A surface that mixes exposed aromatic rings with charged side chains sets a binder two tasks: to cover the nonpolar groups, and to give polar groups partners in exchange for the water they lose. This site on a collagen-like protein from Runella poses both, with phenylalanines and arginines sharing its strands and helical segments lying nearby.

Target sequence, possibly one domain of the protein: MNTQSIFRTAVAAMLLTSSLLFTQCQGPQGEPGPQGEKGATGDTGATGPKGETGTANVIQVTWQKASDRTDRSSPKYILPSGITLKNSFVAVYITVNSVWWLPLPYDYTSGISAEYLGHYNFFFRESENVIYLRARRLNATGNIDNVYDVGMRAIIVPASILRNGRYSAEFWQDYKTVQKAFNLPD

Starting minibinder, 67 residues: STYLESTNVLVELSDGKDVYVVVEVSGSDSTPETEQVFIDVDGEEVIITIEKDEDNDIYVTAYVKDD

Nothing here is measured in the laboratory; structures and effects on binding alike are computed predictions. Each trial is compared with the reference, the best design up to that point, and its replacements are carried forward only if it ranks higher.

## Trial 1: Y20V

Y20V ranks lower than the starting design. On the binder's second strand, tyrosine rests against target A169 and W172, whereas valine touches F89 and A169 but no longer reaches W172. A large ring probably covers this nonpolar patch better than a short, branched chain.

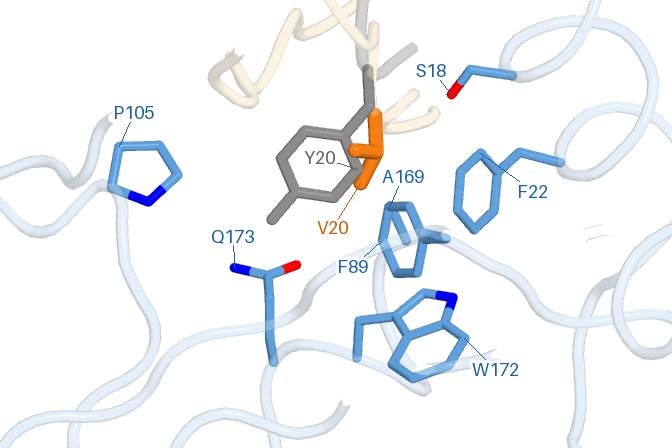
Y20V near target F89, A169 and W172, with the old side chain gray, the new one orange and target residues blue. These views use one predicted model apiece and draw its polar contacts as dashes; the text counts only contacts that most of the models share.

## Trial 2: N8T

With N8T, the design ranks lower. Either residue at this first-strand position contacts target F122 and makes a backbone hydrogen bond to N121, but only asparagine bonds to the backbone of target V90. Its amide likely offers a reach that the threonine hydroxyl lacks.

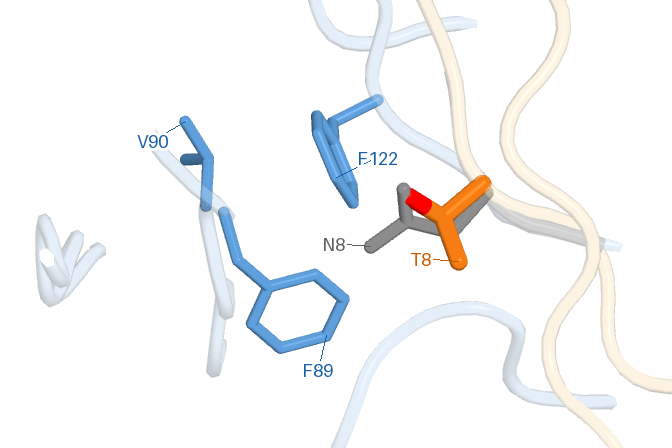
N8T beside target F89, V90 and F122.

## Trial 3: D18L+V22F+D42E

D18L+V22F+D42E ranks higher and becomes the reference. On the second strand, D18 only grazes target A169 and Q173, while L18 lies against E170 and Q173 and bonds to E170 through its backbone. Binder position 22 exchanges target F89 for A12 and M14, and loop residue E42 brushes target T17, where D42 has no lasting contact.

Binder Y20 also gains contact with target F89 and a hydrogen bond to Q173. Removing a negative charge near target E170 may help, but no replacement can be credited alone.

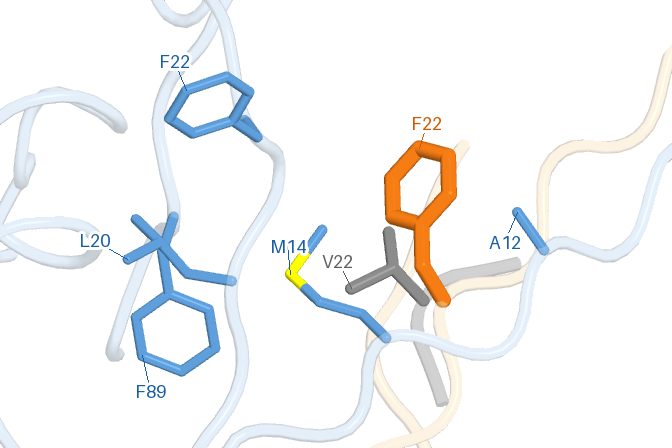
V22F with target A12, M14 and F89.

## Trial 4: N56K

N56K ranks lower than the new reference. Neither residue at this fifth-strand position keeps a steady hold on the target, so the contacts do not explain the result.

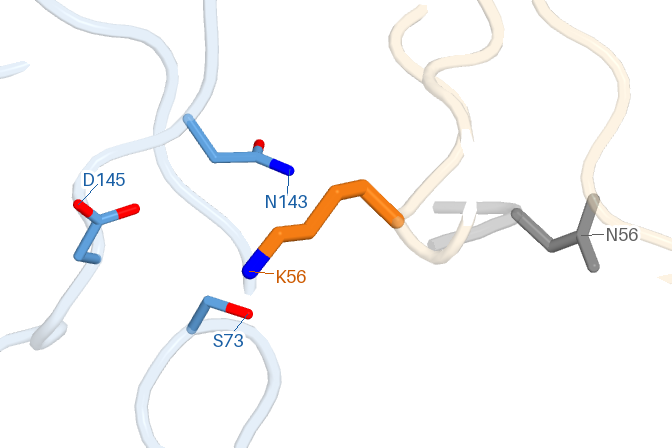
N56K near target S73, N143 and D145, with the old binder laid onto the new pose.

## Trial 5: Y20H+V37R+I39S

The combination Y20H+V37R+I39S ranks far lower, and the variant cannot be placed reliably on the target. In the reference, binder Y20 engages target F89, A169, W172 and Q173, while third-strand V37 meets target V11 and I39 skims A13. Making these positions more polar plausibly spoils their largely nonpolar contacts, although the individual effects cannot be separated.

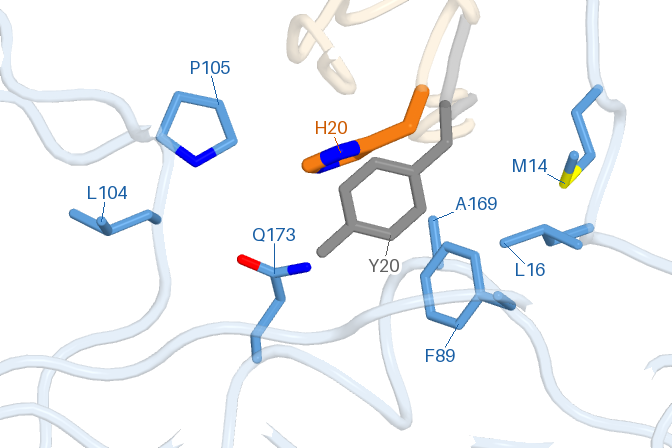
Y20H laid onto the reference pose, near target F89, A169 and Q173.

## Trial 6: E35D

E35D leaves the ranking essentially unchanged and is not kept. Both glutamate and the shorter aspartate lie against target F7 from the third strand, suggesting that this contact does not need the extra methylene.

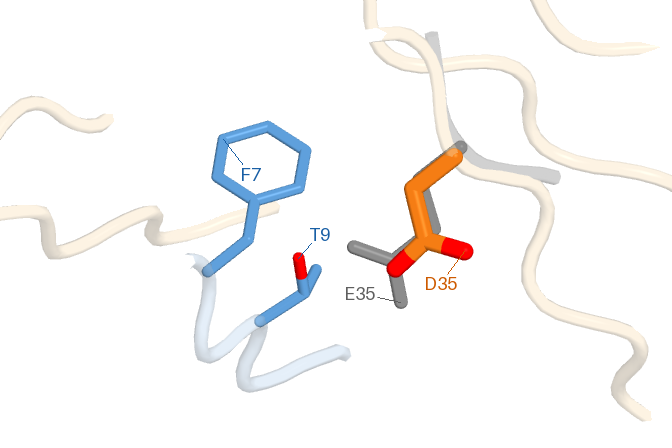
E35D beside target F7 and T9.

## Trial 7: E5M

The E5M variant ranks far lower. First-strand E5 lies along target R125 and forms salt bridges with R125 and R134. Methionine still touches R125 and adds target F123, but cannot pair with a positive charge. Contacts gained elsewhere do not compensate, which points to the salt bridges as a major source of predicted affinity.

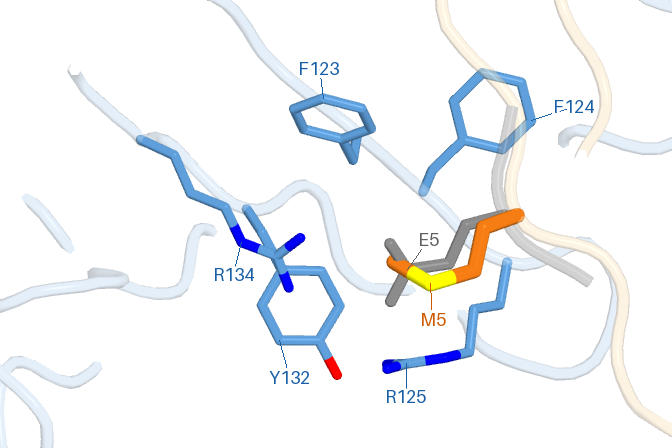
E5M among target F123, R125 and R134.

## Trial 8: E35N

E35N ranks about level with the reference, which stays in place. The neutral amide preserves the contact with target F7. Taken with E35D, this suggests that neither the charge nor the full length of glutamate is essential here.

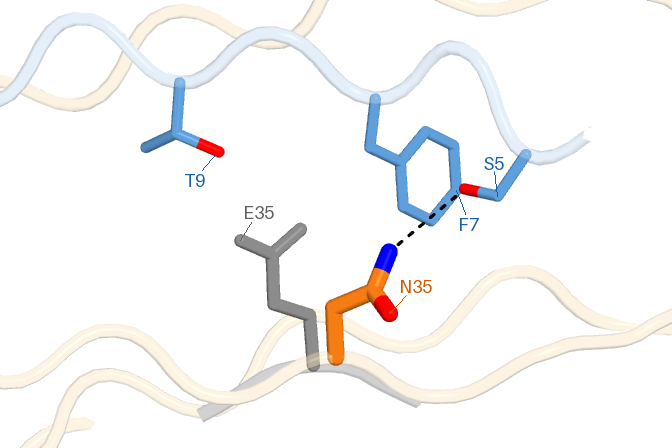
E35N with target S5, F7 and T9.

## Trial 9: E24D+E33A+D57I

With E24D+E33A+D57I, the design ranks far lower and has no dependable predicted pose. In the reference, binder E24 lightly touches target R8, T9 and A10, and binder E33 rests on target F7. Fifth-strand D57 forms a salt bridge with target R134, despite the like charge of target D71 nearby. Isoleucine cannot make that bridge and alanine offers F7 less surface, so either loss could contribute, as could the shortening at position 24.

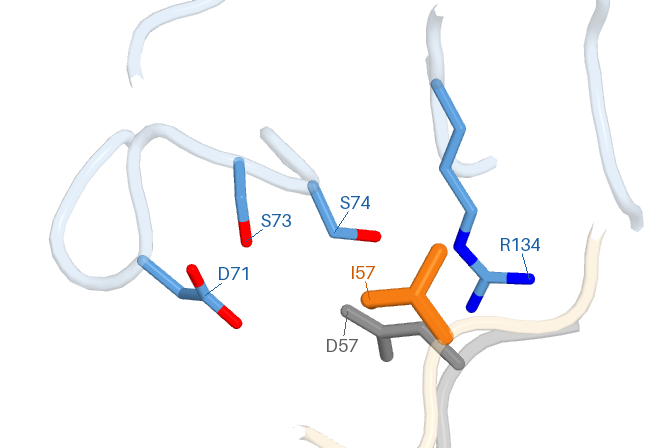
D57I laid onto the reference pose, near target D71, S73, S74 and R134.

## Trial 10: S26E

S26E makes no appreciable difference to the ranking and is set aside. On the second strand, serine only brushes target F7 and R8, whereas glutamate lies against R8 and shares a backbone hydrogen bond with it. An added contact thus need not improve predicted binding.

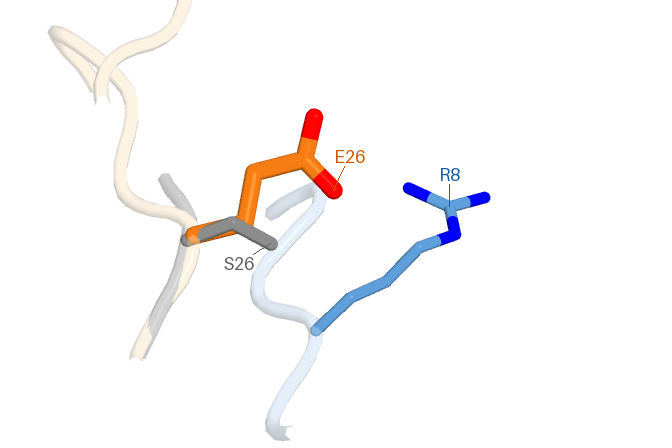
S26E beside target R8.

## Trial 11: E24S+E42I+Y59H

E24S+E42I+Y59H ranks about the same, leaving the reference unchanged. Binder S24 turns a glancing contact with target A10 into a hydrogen bond between backbones, while position 42 still only grazes target T17. On the fifth strand, H59 retains tyrosine's contacts with target R134 and R136 but loses both the packing and the hydrogen bond with N143. The effects may cancel, or each may be small.

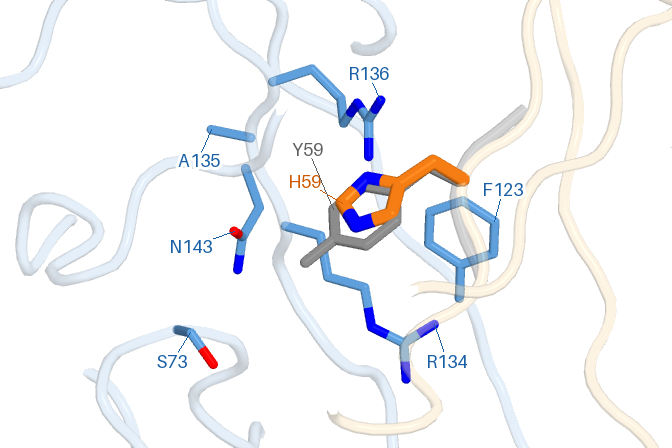
Y59H near target R134, R136 and N143.

## Trial 12: Y59E

Y59E ranks lower. The binder shifts, and glutamate touches target F123, R136 and N143, giving up tyrosine's contact with R134 and its hydrogen bond to N143. Although nearby arginines might seem to invite an acid, no salt bridge appears at this position. Their flat guanidinium groups and aliphatic stems may be better served here by a ring.

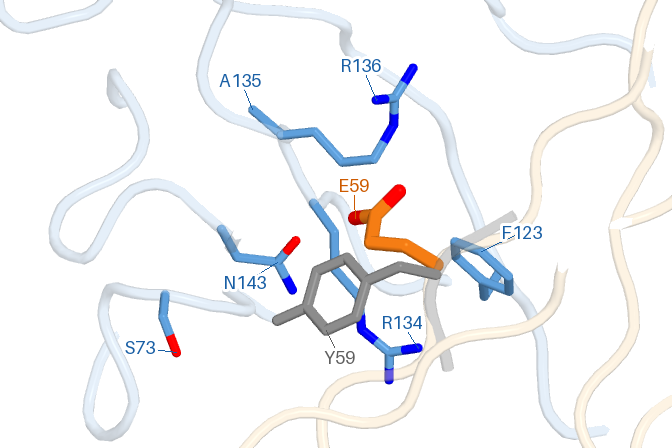
Y59E with target F123, R134, R136 and N143.

## Trial 13: Y59F

With Y59F the design ranks higher, and the replacement is carried forward. Phenylalanine loses the hydrogen bond to target N143, yet stays against R134, R136 and N143 and also reaches H119, N121, F123 and A135. Removing the hydroxyl apparently lets the ring settle more closely onto the target's strands. A preference for a nonpolar ring also fits glutamate's lower rank and the lack of gain in the histidine-containing variant.

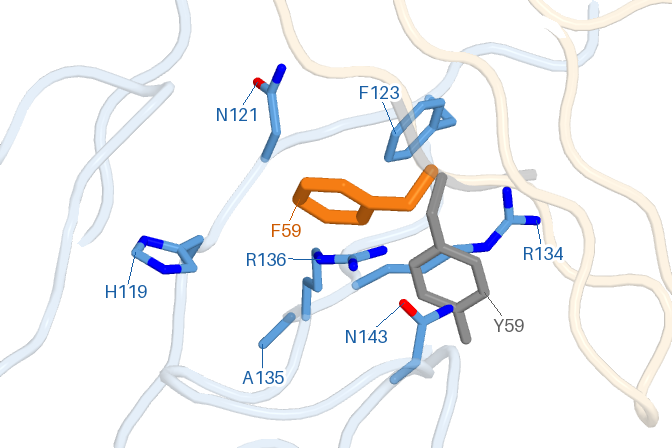
Y59F among target H119, N121, F123, R134, A135, R136 and N143.

## Trial 14: L18E+F22L+G27V

L18E+F22L+G27V, all on the second strand, ranks lower than the F59 reference. The pose shifts, and E18 makes a hydrogen bond to target Q173 in place of leucine's contacts with E170 and Q173. Binder position 22 trades a faint contact with target M14 for one with A12, and position 27 loses its slight touch on target I6. Binder Y20 also loses its bond to Q173. Repulsion from target E170 would agree with trial 3, but neither trial isolates position 18.

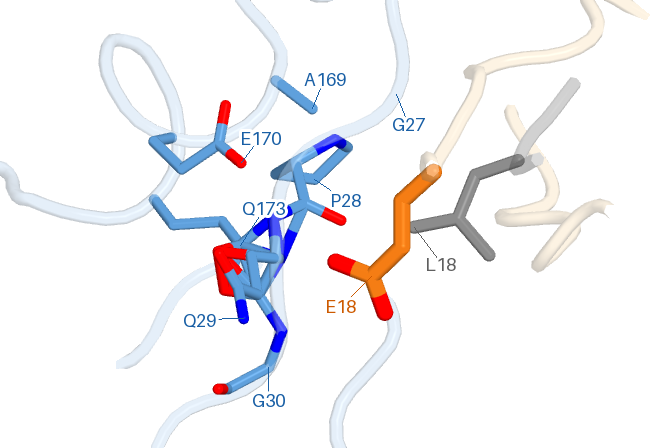
L18E near target A169, E170 and Q173.

## Trial 15: V60L

The V60L variant ranks lower. Valine and leucine both meet target F123 from the fifth strand, so the contacts offer no explanation. The general preference of β-branched valine for strands is one possible reason.

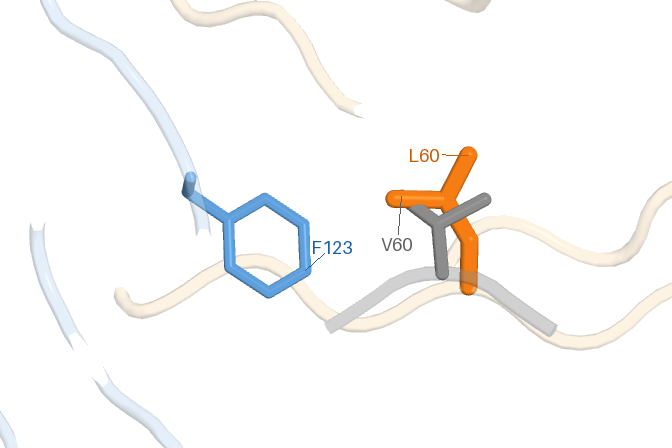
V60L beside target F123.

## What the target wants from a binder

The best design overall carries D18L+V22F+D42E+Y59F. It ranks far higher than the start, and its interface is predicted with confidence.

Final sequence: STYLESTNVLVELSDGKLVYVFVEVSGSDSTPETEQVFIDVEGEEVIITIEKDEDNDIFVTAYVKDD

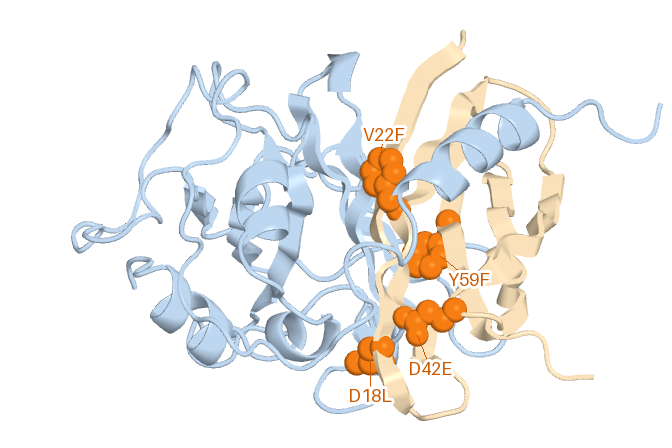
The final complex, with the target pale blue, the binder pale orange and side chains that differ from the start as orange spheres.

The predictions favor acids that pair with the target's arginines, most clearly binder E5 with R125 and R134. Binder D57 and E51 also form salt bridges, with target R134 and R136 respectively, though neither is tested alone. Along the first strand, S6, T7 and N8 supply hydrogen bonds, with asparagine preferred to threonine at position 8.

For packing, the predictions favor phenylalanine at binder position 59, tyrosine at 20 and compact valine at 60. Leucine at 18 and phenylalanine at 22 are supported only as part of a group. Target F7 is covered by binder residues including V25, I50 and I58, along with position 35, which tolerates shorter polar side chains.

The changes to avoid for predicted binding are removing the charge at 5, shrinking Y20 to valine, and placing lysine at 56, leucine at 60 or an acid at 59 and perhaps 18. Making positions 20, 37 and 39 more polar together is strongly disfavored, as is removing the acids at 33 and 57 while shortening the one at 24.